# A minibinder for a RelE/ParE family toxin

The target is a bacterial type II toxin-antitoxin system RelE/ParE family toxin.

Target sequence: MNGIVRRRASARRDLVMNARYFAREAGFTVANRFLDAVETTLDQLARQPGLGTRYELESDVVGELRVFPVTRFRKHLIFYRSIDGGIELVRVLHGAREIHPLLAKEFGIDDTVPDADE

Starting binder: MKLYEKIEKEINIKEFDKKIKSRLKKELGFNDDEAEFGLDWFKILLLRYVRKLKGSAENVPPEYIVEEFFKNPKKQKLLKLIIKKYRAIKKEEQ

This is the structural model for those sequences.
């Protein structure tokens, strides 16, 4: 029995750009290993959606968002949430990026933080 | 030498890049920037395809494999979809 993996258009675009990055930085064989690793990780998460750690956004609009590293490419993070019968892949982002604004934009949340001393 | 290794060497030859980029522009209508991006993805997809071609395909000359891959309508459609995603990304950067 296989869990469902639904992929957002933004996540598909992430994969296009990530694989190209690896092709340029490490070679085309490594780019393909990355794509294989993403598929392997997604299959695992679809079977066990609770494996990832909760990722907190400051809005209650987003349900239970979770994060889990890509196997063997652990600087790349899979952001996903549970759906009936599996998971929805939301984004695949390098951990050095400004993740919070990208996720806020993904869910239509104002990512502007007040400049007030708080 | 295994076919995968022969193709891997082939895609690192300067003349391969020039040939494939020219064809992407001429036959698929990509502009210069898209042909650069598309070349990278052509190589990714080609190696992925070749990895699955064990057995009888090991004796086929590499250039025939590349040509069959390039002319495959499903592969051309996939590459065009990848370029559409690239265009959308570039537009969002504006």
């Amino acid at each position: 029995m296989n869990g469902i993996v639904r992929r957002r258009a933004s996540a598909r675009r992430d994969l296009v750009m990530n694989a190209r990055y690896f092709a340029r930085e490490a070679g085309f064989t490594v780019a393909n290993r990355f794509l294989d690793a993403v598929e392997t990780t997604l299959d695992q998460l679809a079977r066990q959606p609770g494996l990832g750690t909760r990722y907190e956004l400051e809005s209650d609009v987003v349900g239970e968002l979770r994060v889990f590293p890509v196997t063997r490419f652990r600087k790349h993070l899979i952001f996903y949430r549970s759906i009936d019968g599996g998971i929805e892949l939301v984004r695949v982002l390098h951990g050095a990026r400004e993740i919070h604004p990208l996720l806020a934009k993904e869910f239509g949340i104002d990512d502007t933080v007040p400049d007030a001393d708080e | 030498m295994k076919l995968y290794e022969k193709i891997e060497k082939e895609i690192n030859i300067k003349e391969f890049d020039k040939k494939i980029k020219s064809r992407l522009k001429k036959e698929l209508g990509f502009n210069d920037d898209e042909a650069e991006f598309g070349l990278d993805w052509f190589k990714i997809l080609l190696l992925r395809y070749v990895r699955k071609l064990k057995g009888s395909a090991e004796n086929v000359p590499p250039e025939y494999i590349v040509e069959e891959f390039f002319k495959n309508p499903k592969k051309q459609k996939l590459l065009k979809l990848i370029i559409k995603k690239y265009r959308a990304i570039k537009k969002e950067e504006q």

Every structure and outcome here is a computed prediction, and no binding was measured.

## The binder's helix 3

Which direction does predicted binding move with E36R+L47Q? Sharply downward from the starting design. The binder's Glu36 forms a salt bridge with target Arg24, and its Leu47 rests against target Phe28; neither replacement keeps a steady contact. Reversing a charge and making a greasy side chain polar could both hurt, but this variant cannot separate them.

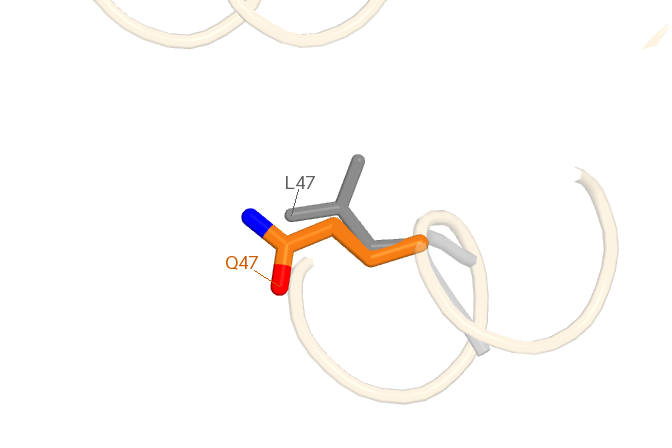
L47Q, with the old binder laid onto the new pose and no target residue near enough to draw; close-ups show old side chains in gray, new ones in orange and target residues in blue. Each close-up shows one of several predicted models, with close polar atoms joined by dashes; the text follows the consensus of the predictions, so the two can differ.

If the D40P variant were made, would it lose grip on the target? Yes, its grip is predicted to loosen greatly. The binder's Asp40 pairs with target Arg20 and Arg24 and touches Phe28, whereas the variant has no reliable placement. Proline removes the negative charge and may also distort the helix.

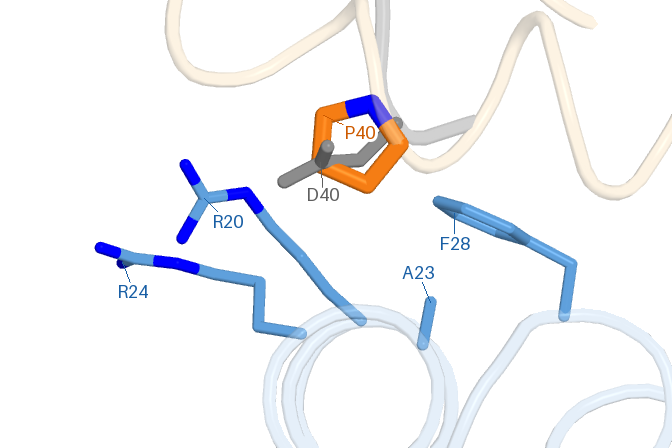
D40P beside target Arg20, Ala23, Arg24 and Phe28.

Can you tell me whether F37H improves affinity? No, predicted affinity drops steeply. The binder's Phe37 lies against target Val16, Met17 and Arg20, and with histidine the complex becomes uncertain. A smaller, more polar ring probably suits this largely nonpolar patch less well.

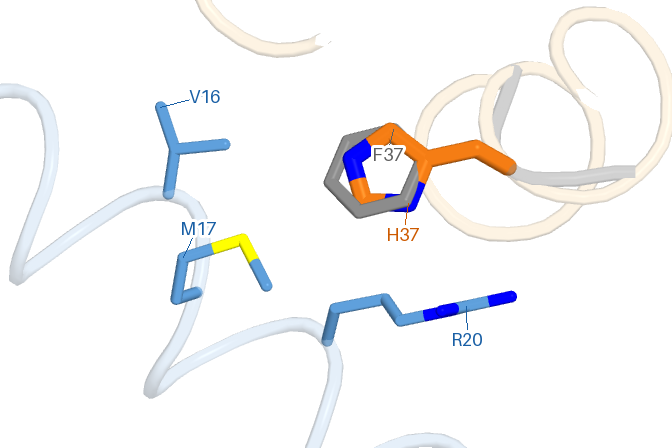
F37H laid onto the earlier design's pose, with target Val16, Met17 and Arg20.

With I44L+I89L, is binding tightened or loosened? Loosened considerably, by the look of the model. The binder's Ile44 nestles among target Ala19, Ala23, Phe28 and Ala31, with a backbone hydrogen bond to Asn32. Leu44 gives up Ala19, Ala23 and that bond while reaching Leu35, and binder Asp40 slips off Phe28. Leu89 keeps target Arg13 and Met17 as partners, so suspicion falls on position 44, though neither mutation is tested alone.

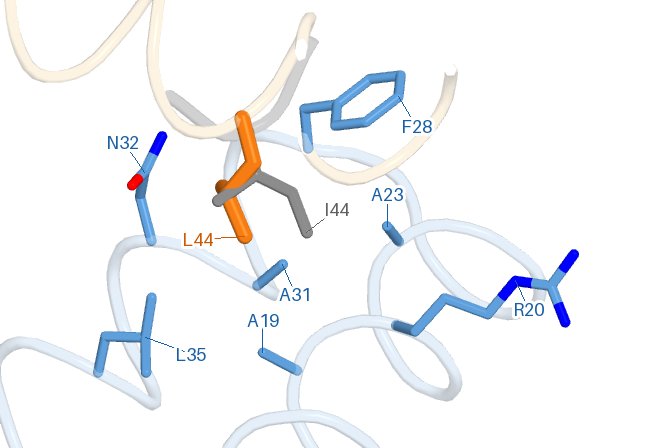
I44L among target Ala19, Ala23, Phe28, Ala31, Asn32 and Leu35.

## The flanking helices

Pick the word for the Y4M variant's predicted binding: stronger or weaker? Much weaker. Tyr4, in the binder's helix 1, hydrogen bonds to target Thr29. Methionine has neither hydroxyl nor ring, and the variant finds no dependable pose, which suggests that this bond or the ring's bulk helps seat the binder.

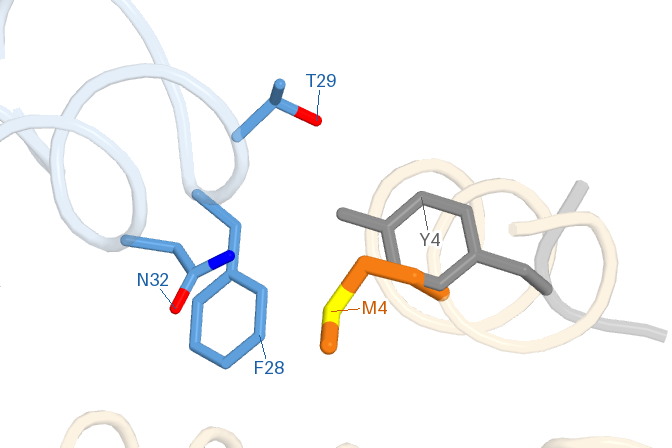
Y4M near target Phe28, Thr29 and Asn32.

Is predicted binding preserved, improved or reduced following K84A+I89V? Improved, and this variant becomes the running best. In the binder's helix 5, position 84 has no steady target contact before or after, and Val89 touches target Arg13 and Met17 just as isoleucine does. The gains are next door: binder Lys85 now reaches target Val16, and binder Tyr86 reaches Met17. Smaller side chains may let the helix settle closer, but neither mutation can claim the credit alone.

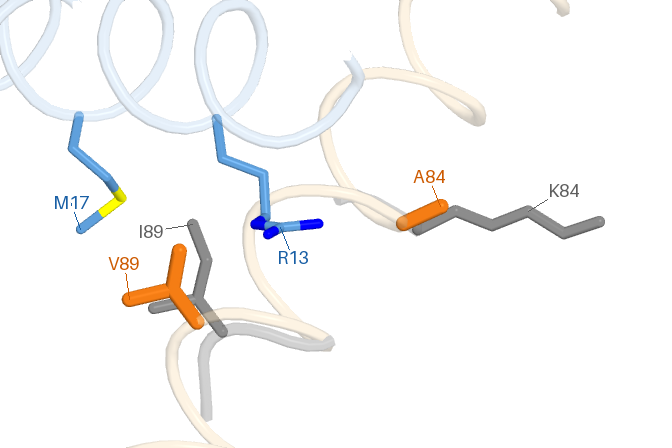
K84A+I89V, with target Arg13 and Met17.

## The nonpolar center

Which way does predicted binding move with E36I+I44K? Far downward from the new running best, with no trustworthy pose. The binder gives up the acid that can pair with target Arg24, and puts a charge where Ile44 meets the target's alanines and Phe28. Burying lysine is usually costly, although either mutation could be responsible.

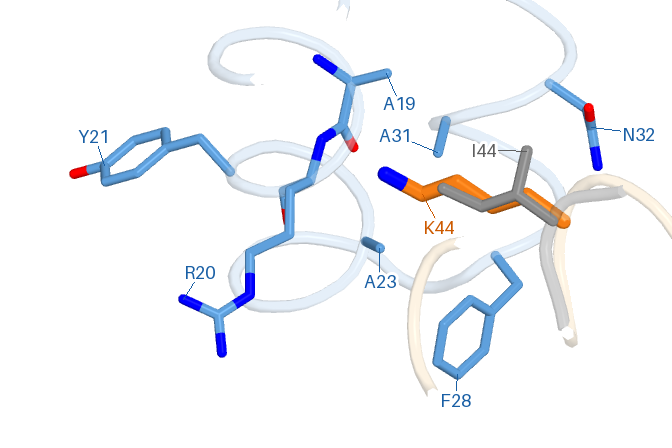
I44K laid onto the earlier design's pose, near target Ala19, Ala23, Phe28, Ala31 and Asn32.

Would the F37W variant lose grip? Yes, its modelled grip loosens. Tryptophan covers the same target residues as phenylalanine, Val16, Met17 and Arg20, but binder Lys85 loses touch with Val16. Perhaps the larger ring crowds the area where helices 3 and 5 both meet the target.

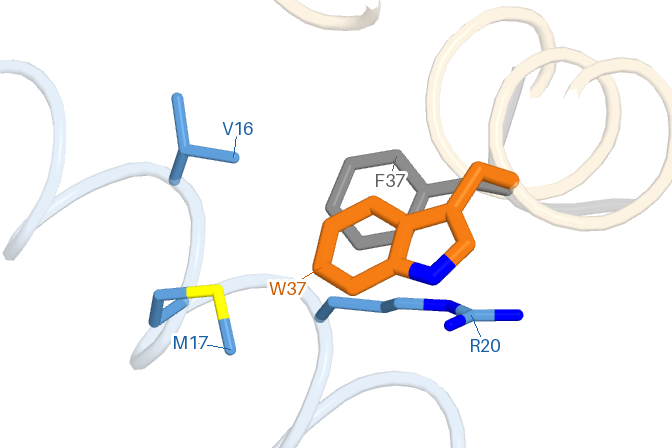
F37W against target Val16, Met17 and Arg20.

Could you tell me whether W41Y improves affinity? No, computed affinity falls a long way. The binder's Trp41 packs against target Val16, Ala19 and Leu35 and hydrogen bonds to the Val16 backbone. Tyrosine yields no convincing complex, likely because it cannot reproduce both the broad ring surface and the position of the hydrogen bond donor.

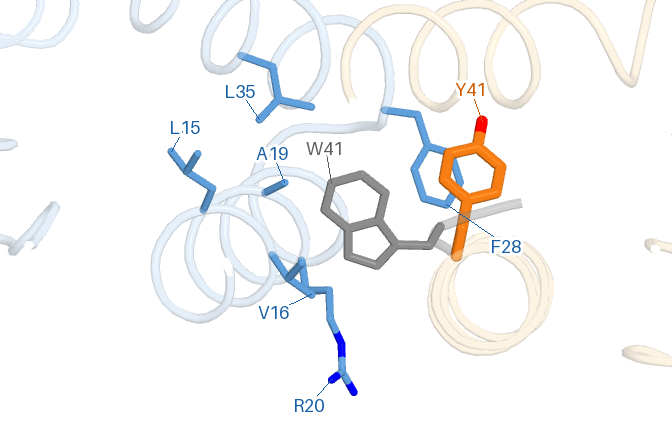
W41Y among target Leu15, Val16, Ala19, Arg20, Phe28 and Leu35.

Does I44V tighten or loosen binding? It loosens it greatly in the prediction, leaving the binder's placement uncertain. Valine keeps isoleucine's branching but is one carbon shorter, and may underfill the space by target Ala19, Ala23 and Ala31. Taken with the leucine and lysine variants, this hints that the site needs a particular nonpolar shape.

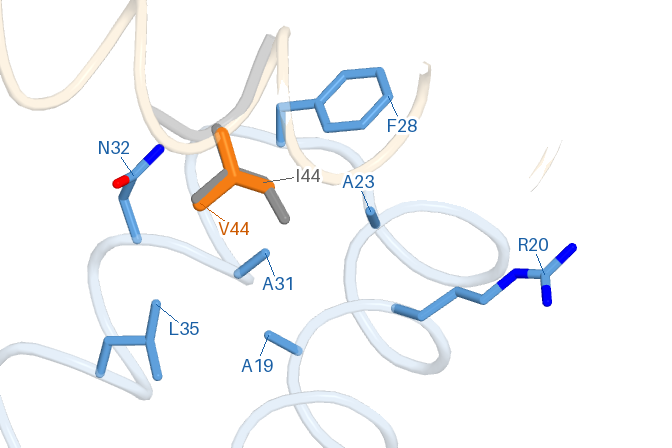
I44V among target Ala19, Ala23, Phe28, Ala31, Asn32 and Leu35.

## Around the target's Val16 and Phe28

Is the K85I variant's predicted binding stronger or weaker? Stronger, so K85I joins K84A+I89V in the running best. The binder's Lys85 lies against target Arg12, Arg13 and Val16. Isoleucine keeps Arg13 and Val16, while binder Ile44 loses contact with Phe28. The benefit plausibly comes from taking a positive charge away from the arginines and offering Val16 a nonpolar partner.

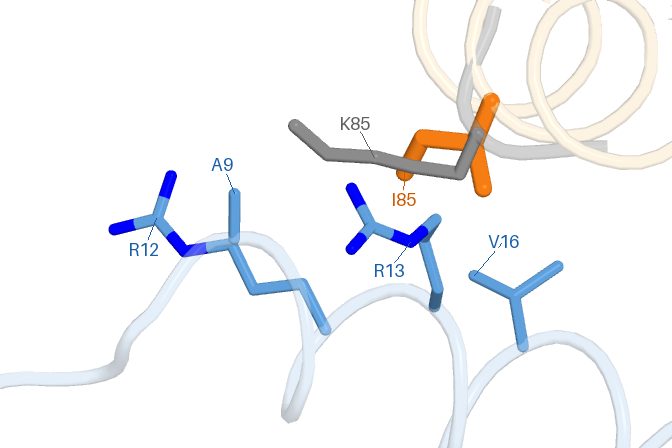
K85I beside target Ala9, Arg12, Arg13 and Val16.

After K43Q, is predicted binding preserved, improved or reduced? Heavily reduced. The binder's Lys43 leans on target Phe28, and with glutamine no pose is well supported. Lysine's long carbon chain may cover the ring better than a shorter amide does, though that contact hardly explains so large a loss.

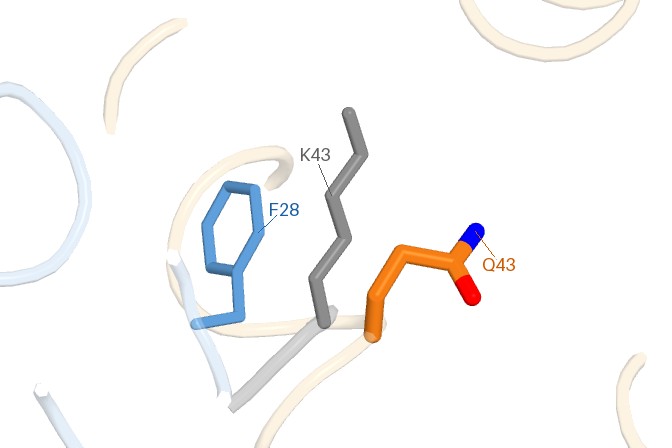
K43Q laid onto the earlier design's pose, with target Phe28.

Where does predicted binding go with F37I? Downward. Isoleucine keeps target Arg20 but no longer reaches Val16 or Met17. Binder Trp41 loses Arg20 and its hydrogen bond to the Val16 backbone, and binder Ile82 loses Val16. Binder Tyr86 picks up packing and a hydrogen bond at Val16, and Ile44 regains Phe28, evidently without making up the difference. Being nonpolar seems insufficient at position 37; the flat ring probably matters too.

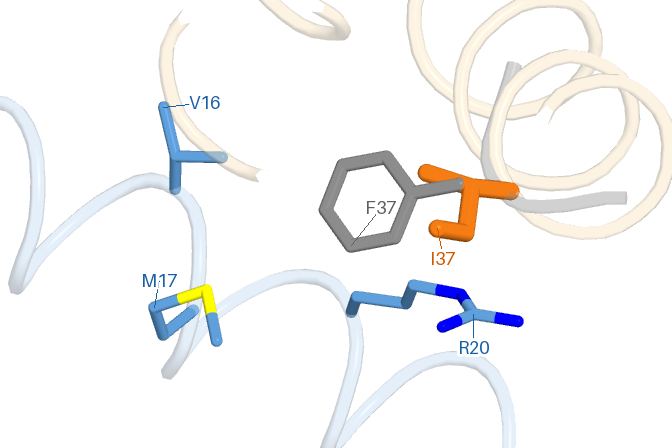
F37I near target Val16, Met17 and Arg20.

## Charged and polar contacts

If D40Y+V89R were made, would it lose grip? Yes, the model loosens its grip severely. The pose shifts, neither new side chain holds a steady contact, and binder Trp41 leaves target Arg20. Tyrosine cannot form Asp40's salt bridges, and arginine brings positive charge to a position that faces target Arg13. Either could dislodge the binder.

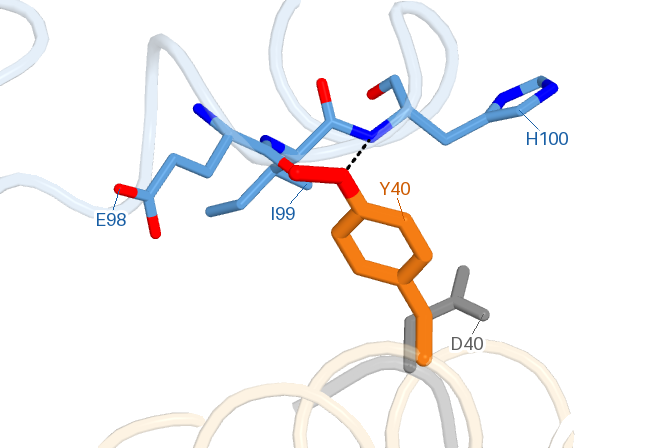
D40Y, with the old binder laid onto the new pose, near target Glu98, Ile99 and His100.

Would you say that I7S+D40E improves affinity? No, predicted affinity drops sharply, and the pose is unresolved. Glutamate keeps Asp40's charge, but its extra length may misplace that charge between target Arg20 and Arg24. The binder's Ile7 has no steady target contact, yet serine there could weaken the binder's own fold, so the cause stays open.

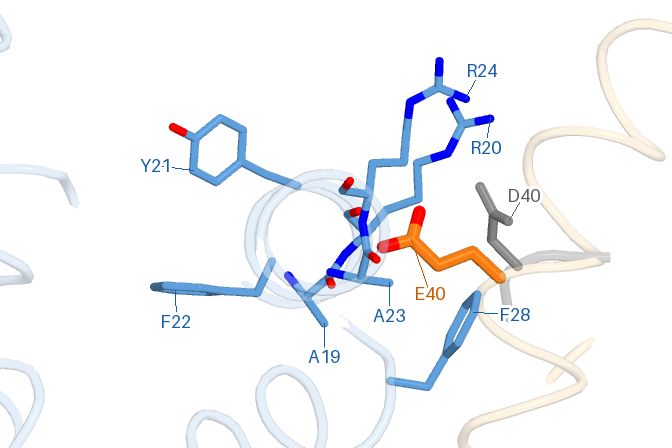
D40E laid onto the earlier design's pose, near target Ala19, Arg20, Ala23, Arg24 and Phe28.

With I85R, is binding tighter or looser? Looser, going by the prediction. Arginine keeps target Arg13 but trades Val16 for Arg12, bringing like charges close together. Binder Ile44 recovers Phe28 and binder Arg48 gains a hydrogen bond to the target's Asn32 backbone, but these do not compensate. Lysine and arginine both trail isoleucine here, which points to charge repulsion.

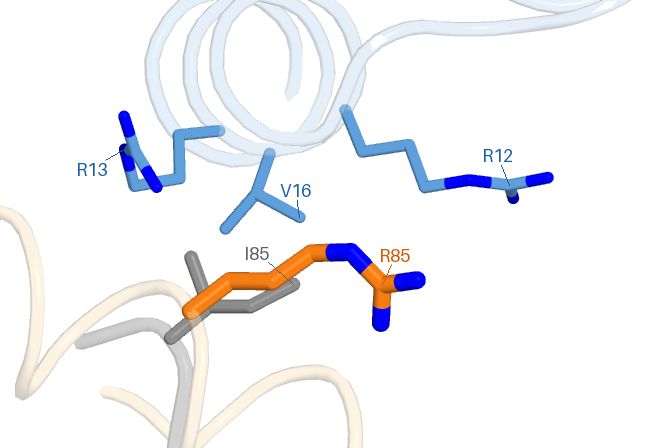
I85R beside target Arg12, Arg13 and Val16.

Which word fits the predicted binding of E8Q+F37H, stronger or weaker? Weaker. The binder's Gln8 preserves Glu8's hydrogen bond to target Thr29. His37, which has a defined pose in this variant, touches target Met17 and Arg20 and hydrogen bonds to the latter, but misses Val16. Binder Trp41 loses Arg20, while Ile44 regains Phe28. The earlier loss with F37H alone makes histidine the likelier cause.

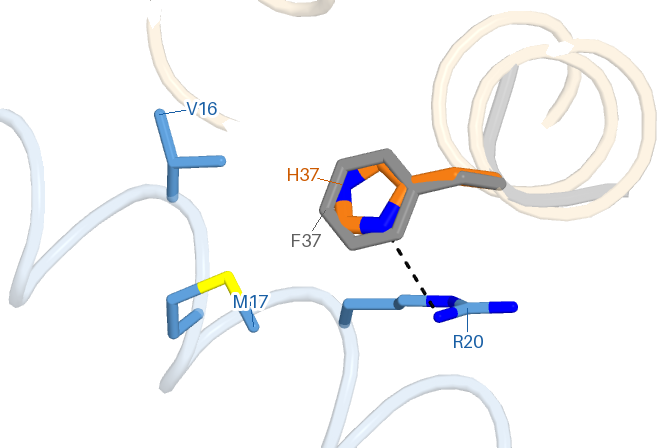
F37H with target Val16, Met17 and Arg20.

Is predicted binding preserved, improved or reduced by R48V? Greatly reduced. The binder's Arg48 packs against and hydrogen bonds to target Asn32, and forms a salt bridge with target Asp36. Valine only grazes Asn32, and binder Ile44's renewed contact with Phe28 does not offset the loss. This site appears to need both reach and positive charge.

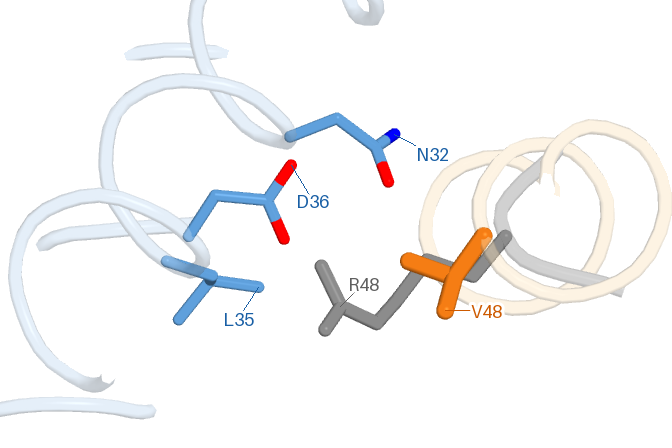
R48V near target Asn32, Leu35 and Asp36.

## What the target wants

The best design overall carries K84A+K85I+I89V, is predicted to bind better than the start, and has a confidently modelled interface.

Final binder: MKLYEKIEKEINIKEFDKKIKSRLKKELGFNDDEAEFGLDWFKILLLRYVRKLKGSAENVPPEYIVEEFFKNPKKQKLLKLIIAIYRAVKKEEQ

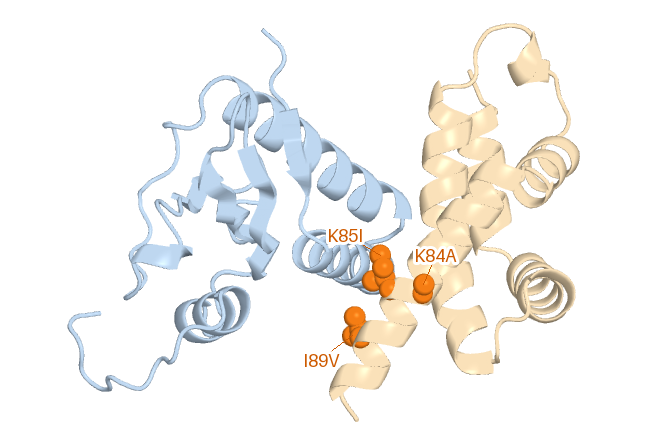
The final complex, with the target in pale blue, the binder in pale orange and side chains that differ from the start as orange spheres.

The predictions favor a closely fitted nonpolar center on the binder's helix 3: Phe37 against target Val16 and Met17, Trp41 with its hydrogen bond to the Val16 backbone, and Ile44 among the target's alanines. Around it they favor complementary charges, with binder Asp40 facing target Arg20 and Arg24, and binder Arg48 facing target Asp36, which binder Arg51 also reaches. The long side chains of binder Lys43 and Leu47 cover target Phe28, while binder Tyr4 and Glu8 hydrogen bond to target Thr29.

On helix 5, the predictions favor compact, uncharged side chains: Ile85 against target Arg13 and Val16, and Val89 together with Ala84. They disfavor positive charge near target Arg12 and Arg13, removal of the salt bridges at binder positions 40 and 48, and even conservative-looking swaps at positions 37, 41 and 44.